What a minibinder needs to fit a NUDIX domain-containing protein

A tryptophan, next to a phenylalanine in a helix, is the most distinctive residue at this site on the target, a NUDIX domain-containing protein. The binder is a 93-residue minibinder whose starting version has no reliable modelled pose. All structures and binding outcomes here are computed, and none is measured in an assay.

Target sequence: MPQRSAGILLYRRSGSTVEVLLVHPGGPFWAKKDDGAWSIPKGTYKADEDPLAAAKREFTEETGADLATVMKGAPMVLGSFRQSPAKIVDVWAVEGAFDPAALTSNTFTMQWPPRSGRTIEAPEVDRAQWFTPEQAARKILKGQRPVVEALLRLLC

Starting binder: DDDDDDDDDDYDQMMSLVAEIDEEFEQVEQSPSGGESRREDMKRLAKIARLLEKLAQLFMESDLSRSQRQQVLMLMLFFTEDYQRILRRRRRQ

The predicted pose of the binder on its target:
Amino acid sequence: MPQRSAGILLYRRSGSTVEVLLVHPGGPFWAKKDDGAWSIPKGTYKADEDPLAAAKREFTEETGADLATVMKGAPMVLGSFRQSPAKIVDVWAVEGAFDPAALTSNTFTMQWPPRSGRTIEAPEVDRAQWFTPEQAARKILKGQRPVVEALLRLLC
Amino acid sequence: DDDDDDDDDDYDQMMSLVAEIDEEFEQVEQSPSGGESRREDMKRLAKIARLLEKLAQLFMESDLSRSQRQQVLMLMLFFTEDYQRILRRRRRQ
């Protein structure tokens, strides 16, 4: 059965253009990866959890910001997107503002180097950035490209 | 008492596979185009596929924490997309 996740596509208007907020995963395996490595803020949720509530919770865990304080309007359903045979992501579009320099993220521990016995602490998200749709198409995980495309159709 | 600590050995084994896969991808991406290099690249792609299958098997058999599971799954998705991109590029050549 596919794993269910929920996520937020935060967007803003910049003059006559639109930008979307993406996040980059932390840790040493992701440090050298850029194109195709970025994602919307998202995470898995329990079967009894409301998907929008989960999306808001994961946004805070990954960015440090309460969505209610950064949004400029109500979340709009963007859809359900199959990221892989094993994973579906329910996505809401939210207009709002966020300063990437204010990013704070939950951390996790891992052994590094592999099998060394040494442990490091790494952030789940190490960067956030606003991208134009063209930039986002290059940066975002390929399975999430339809999310950006859906936003453009919604706003057109 | 810490069941999550016992699962860290499985996670560490998976991260070792991830490192090996990552190194193999780096070699393919740095490979010059042409003849013998192309055959060598196809051998590396076959190794990557085998390593990804092993990683997927360990992932399905292991009891990982939520954070560990998300990390491994995201890496598997990234590697699978890269593998298919490179394979399609090779087929067009």
């Amino acid at each position: 059965m596919p794993q269910r996740s929920a996520g937020i596509l935060l967007y803003r208007r910049s003059g006559s253009t639109v930008e979307v907020l993406l996040v980059h995963p932390g840790g040493p395996f992701w440090a050298k990866k850029d194109d195709g490595a970025w994602s919307i803020p998202k995470g898995t949720y329990k079967a009894d959890e409301d998907p929008l509530a989960a999306a808001k919770r994961e946004f805070t865990e990954e960015t440090g910001a309460d969505l209610a304080t950064v949004m400029k309007g109500a979340p709009m359903v963007l859809g359900s997107f199959r990221q892989s045979p094993a994973k579906i992501v329910d996505v809401w579009a939210v207009e709002g503002a966020f300063d990437p320099a204010a990013l704070t993220s939950n951390t996790f521990t891992m052994q590094w180097p592999p099998r060394s016995g040494r442990t490091i602490e790494a952030p789940e998200v190490d960067r956030a950035q606003w991208f134009t749709p063209e930039q986002a198409a290059r940066k975002i995980l390929k399975g999430q490209r339809p999310v950006v495309e859906a936003l453009l159709r919604l706003l057109c | 008492d810490d069941d999550d600590d016992d699962d860290d050995d499985d996670y560490d084994q998976m991260m070792s596979l991830v490192a090996e896969i990552d190194e193999e991808f780096e070699q393919v991406e740095q490979s010059p185009s042409g003849g013998e290099s192309r055959r060598e690249d196809m051998k590396r792609l076959a190794k990557i596929a085998r390593l990804l299958e092993k990683l997927a098997q360990l992932f399905m058999e292991s009891d990982l924490s939520r954070s560990q599971r998300q990390q491994v799954l995201m890496l598997m998705l990234f590697f699978t997309e890269d593998y298919q991109r490179i394979l399609r590029r090779r087929r067009r050549q």

Round 1. Our model estimates that D12T and L73Q together boost binding, and both are kept. The binder now settles into a pose, with T12 in helix 2 against the target's R115, and Q73 in helix 4 hydrogen bonding to the target's Q3 and K87. Glutamine offers polar partners something leucine cannot, though neither mutation can be credited alone.

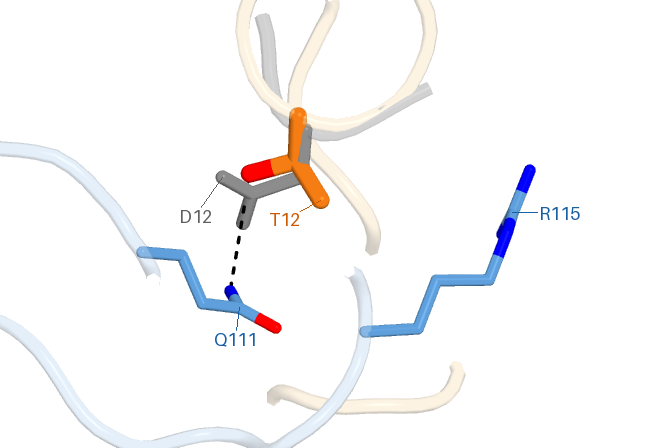
D12T near target Q111 and R115, with the old side chain gray, the new one orange and target residues blue. Here and below, any dashes link polar atoms that lie close in one sampled model; the description keeps to bonds found in a majority of the models.

Round 2. Within the binder, M74H increases predicted affinity and is carried forward. The methionine, in helix 4, rests on the target's W30 and L141. Histidine keeps both, reaches P25 and hydrogen bonds to the backbone of A37. A flat ring with polar nitrogens seems well suited to a greasy spot with exposed backbone.

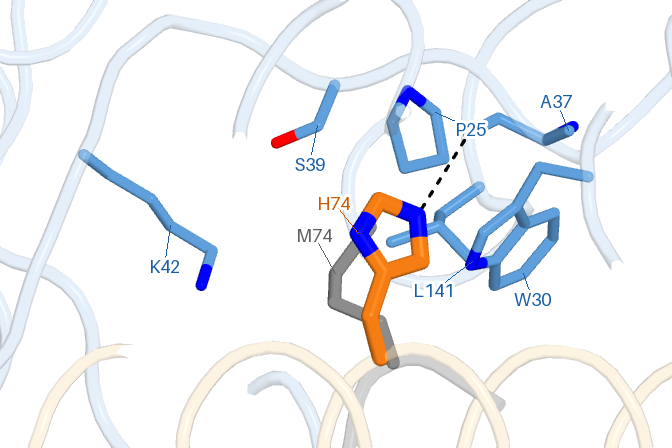
M74H among target P25, W30, A37 and L141.

Round 3. The variant with D8E and Q71H is predicted to associate far less readily than the best design so far, and is dropped. No dependable pose remains. The binder's D8, in a loop, had a salt bridge to target R115, while its Q71 hydrogen bonded to W30 and touched F108. A longer acid or a stiffer ring could upset those fits.

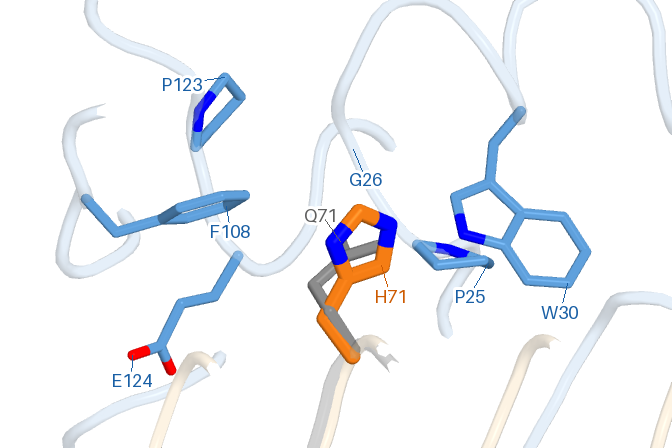
Q71H laid onto the earlier pose, near target W30 and F108.

Round 4. The computed effect of R66T with H74I is sharply reduced engagement, so neither stays. The model cannot place this binder with confidence. Threonine gives up the salt bridge from the binder's R66, in helix 4, to target E58, and isoleucine cannot make histidine's hydrogen bond to A37. Either loss may contribute.

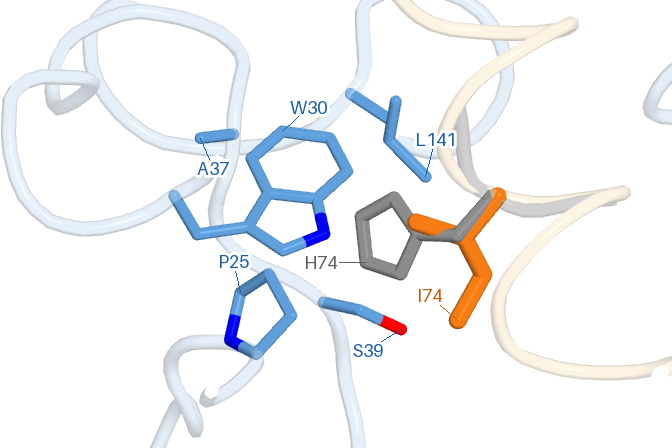
H74I laid onto the earlier pose, near target P25, W30, A37 and L141.

Round 5. Were the binder to take on L77D, the expected result would be a large loss of binding, so leucine stays. It lies in helix 4 against the target's Q83 and L141, and with aspartate the pose becomes uncertain. Putting a short, charged side chain against a leucine probably costs both packing and hydration.

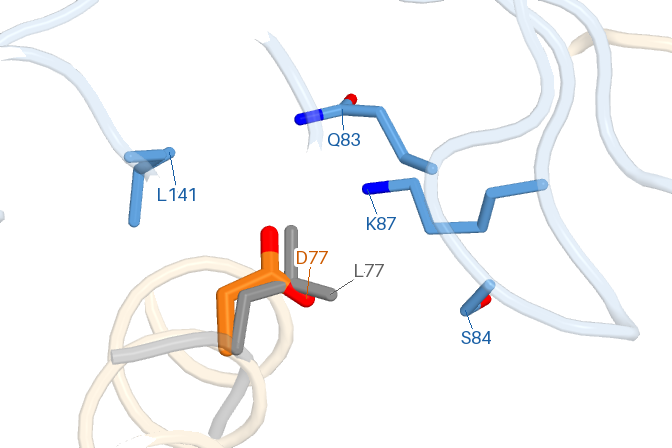
L77D laid onto the earlier pose, near target Q83 and L141.

Round 6. With the best design so far as the baseline, S67L leaves predicted affinity about level and is not adopted. Both side chains touch the target's F108 and E124, but only serine hydrogen bonds to E124. Elsewhere, the binder's Q70 gains contact with T44 and its E81 pairs with K142, while its Q71 loses the bond to W30. These changes may roughly cancel.

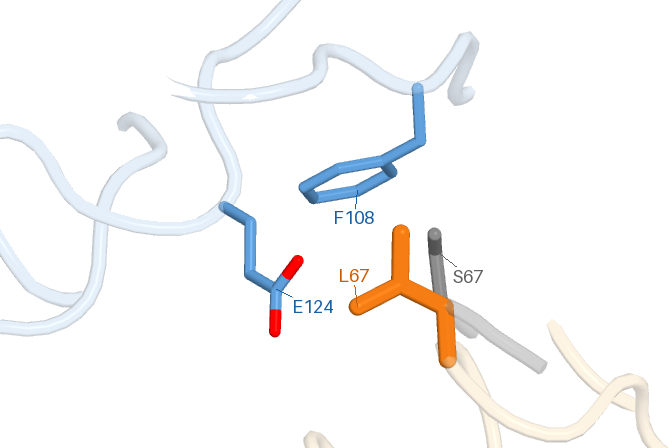
S67L beside target F108 and E124.

Round 7. Our model estimates that E81I greatly diminishes binding, and it is discarded. The glutamate, in helix 4, leans on the target's L141 and K142 and hydrogen bonds to the backbone of K142 and G143. Isoleucine's side chain cannot accept those bonds, which may be why no credible pose survives.

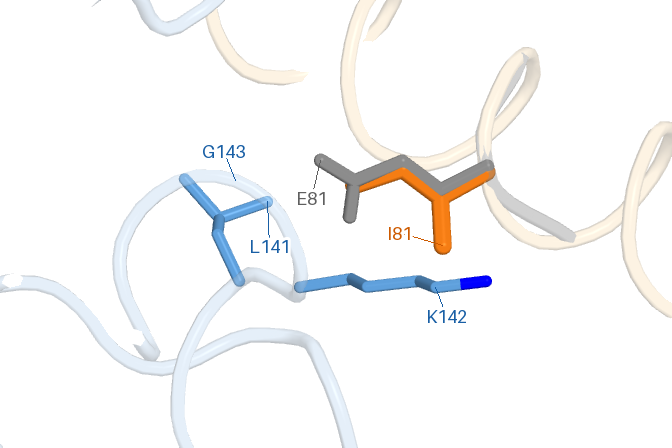
E81I laid onto the earlier pose, near target L141, K142 and G143.

Round 8. Pairing M15L with E81K steeply decreases predicted affinity, and both are set aside. Again the pose is unresolved. The binder's M15, in helix 2, had only grazed the target's F29, M110 and P114. Lysine at 81 is the likelier culprit, since it replaces a hydrogen bond acceptor with a positive charge beside target K142, but the pair is not separated.

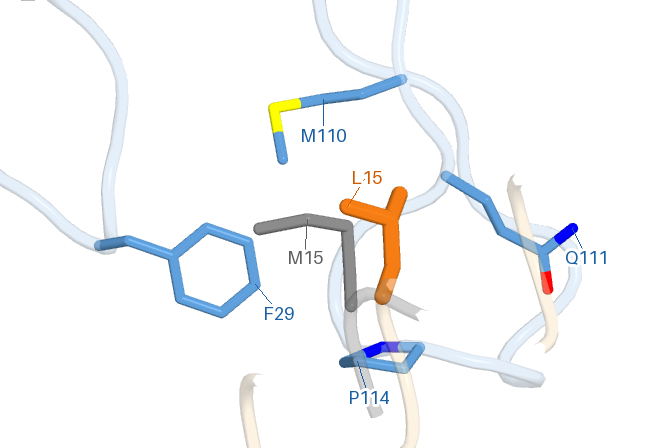
M15L near target F29, M110 and P114.

Round 9. The Q73E variant is predicted to associate about as readily as the best design so far, which keeps its glutamine. Hydrogen bonds to the target's Q3 and K87 give way to packing and a salt bridge with K87. It looks like an even trade, so adding a complementary charge is no guarantee of progress.

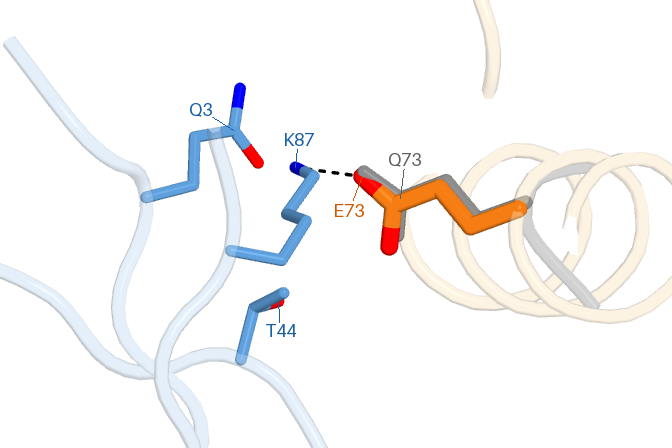
Q73E near target Q3, T44 and K87.

Round 10. With Y11H and E26R, modelled engagement is heavily reduced, and neither is retained. No convincing pose emerges. Both sit in helix 2, where Y11 had packed against target M110 and E26 had just brushed target K32. Histidine offers less surface to the methionine, and arginine brings like charge toward the lysine, so either could hurt.

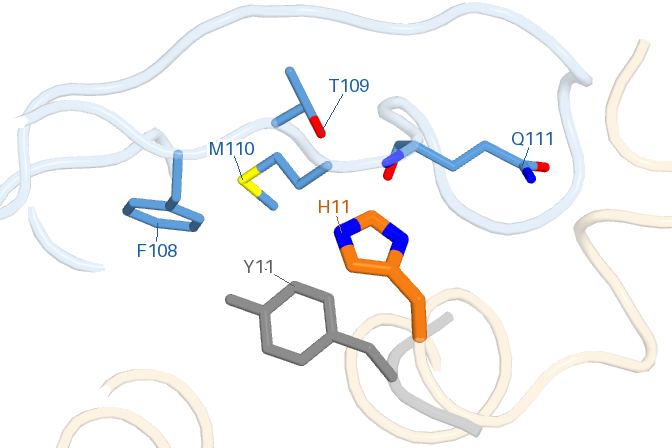
Y11H laid onto the earlier pose, near target F108 and M110.

Round 11. Taking on H74N and L75F would bring a large predicted loss of binding, so the binder keeps neither. Both original residues contact the target's W30, and the variant has no trustworthy pose. Asparagine is polar but lacks histidine's ring, while phenylalanine may crowd the tryptophan.

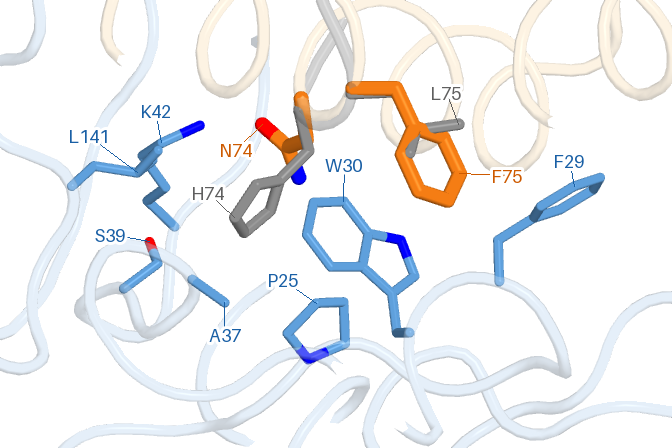
H74N and L75F laid onto the earlier pose, near target F29, W30 and A37.

Round 12. Against the best design so far, M15V with F78Y raises predicted affinity, and both go forward. Valine sits against the target's F29 and P114, which methionine hardly reached. Tyrosine, in helix 4, covers the same target residues as phenylalanine: W30, K33, G36 and A37. Firmer packing at 15 is a plausible cause, but the tyrosine's share is unknown.

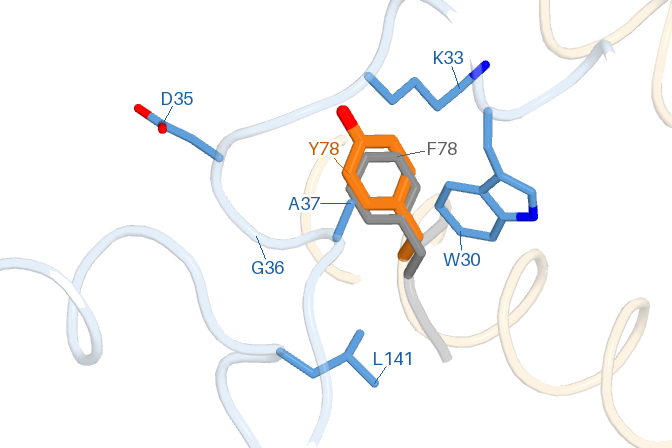
F78Y near target W30, K33, G36 and A37.

Round 13. Our model estimates that E81D boosts binding, and it joins the design. In the current pose, the binder's E81 only packs against target K142. Aspartate keeps that contact and hydrogen bonds to K142's backbone, while the binder's L77 regains contact with L141. The shorter acid appears to place its carboxylate better.

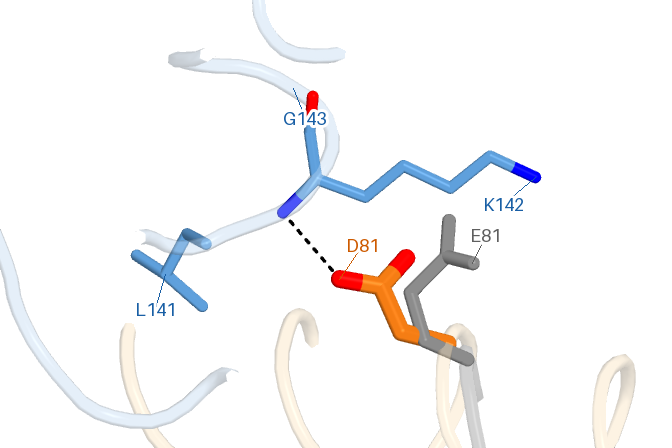
E81D beside target L141, K142 and G143.

Round 14. Within helix 2, Q13E and A19K markedly decrease predicted affinity and are rejected. Position 13 has no lasting target contact either way. A19 had nestled against the target's F29 and P114, whereas lysine finds no stable partner. The pose shifts, and the binder loses Y11's packing on M110, Q70's bond to the T44 backbone and Q73's bond to K87. Lysine may be too large and charged for that nonpolar spot.

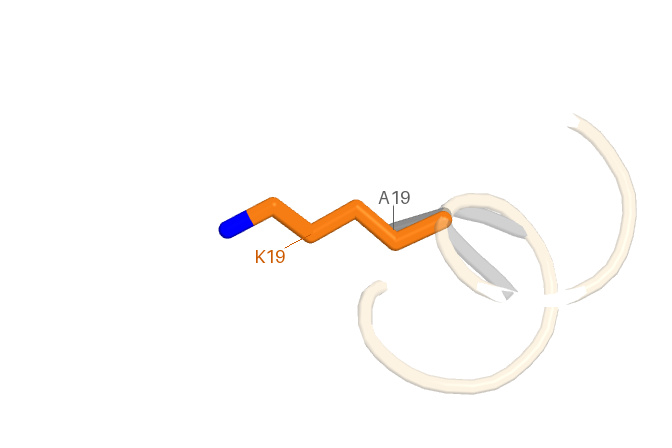
A19K with the old binder laid onto the new pose, and no target residue close enough to draw.

Round 15. The variant carrying L77D and Y78F is expected to associate much less readily, and is not kept. It has no reliable pose. Aspartate again replaces the leucine that meets target L141, a swap that was enough alone in round 5. Phenylalanine at 78 supported a pose earlier, so suspicion falls mainly on L77D.

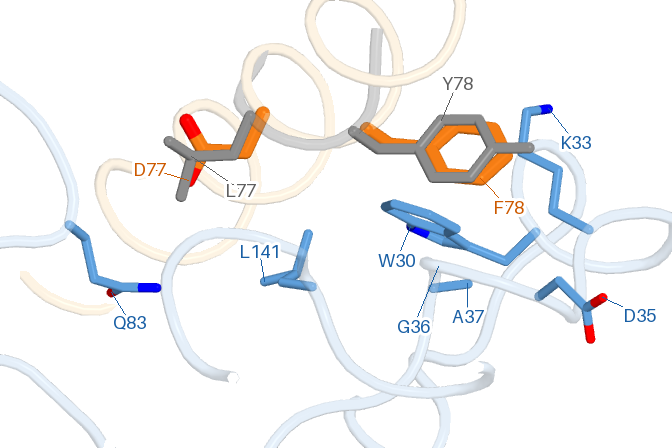
Y78F and L77D laid onto the earlier pose, near target W30, A37 and L141.

Round 16. The computed effect of R66V is reduced engagement, so arginine stays. Despite sitting near the target's positive R57, it forms salt bridges with E58 and E61, while valine holds no steady contact. The binder's Q70 also loses its bond to the T44 backbone, although its Q71 gains one to the G26 backbone. The two acids apparently outweigh the nearby like charge.

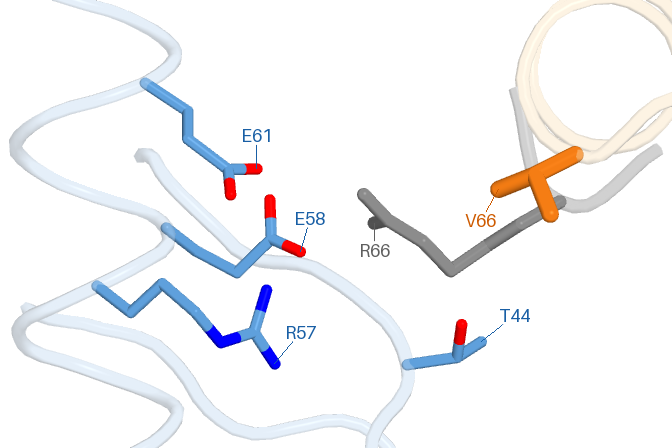
R66V near target T44, R57, E58 and E61.

The best design overall comes from round 13 and carries D12T, M15V, L73Q, M74H, F78Y and E81D. It has a confidently modelled interface and is predicted to bind far better than the start.

Final binder: DDDDDDDDDDYTQMVSLVAEIDEEFEQVEQSPSGGESRREDMKRLAKIARLLEKLAQLFMESDLSRSQRQQVQHLMLYFTDDYQRILRRRRRQ

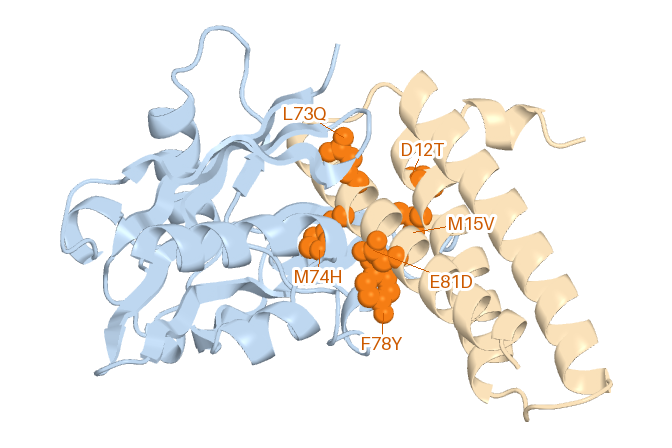
The whole final complex, with the target pale blue, the binder pale orange and side chains that differ from the start as orange spheres.

The predictions favor a binder whose helix 4 surrounds the target's W30 with histidine at 74, leucine at 75 and an aromatic ring at 78, with leucine at 77 against target L141. Polar anchors flank that core: arginine at 66 for target E58 and E61, glutamine at 70 for T44, glutamine or glutamate at 73 for K87, and an acid at 81, preferably aspartate, for the K142 backbone. On helix 2, they favor compact nonpolar residues at 15 and 19 against target F29 and P114, and tyrosine at 11 against M110, though these were only tested in paired mutations.

The clearest things to avoid, by these predictions, are aspartate at 77, isoleucine at 81 and valine at 66. Replacing H74 or putting lysine at 19 or 81 also looks risky, on less direct evidence.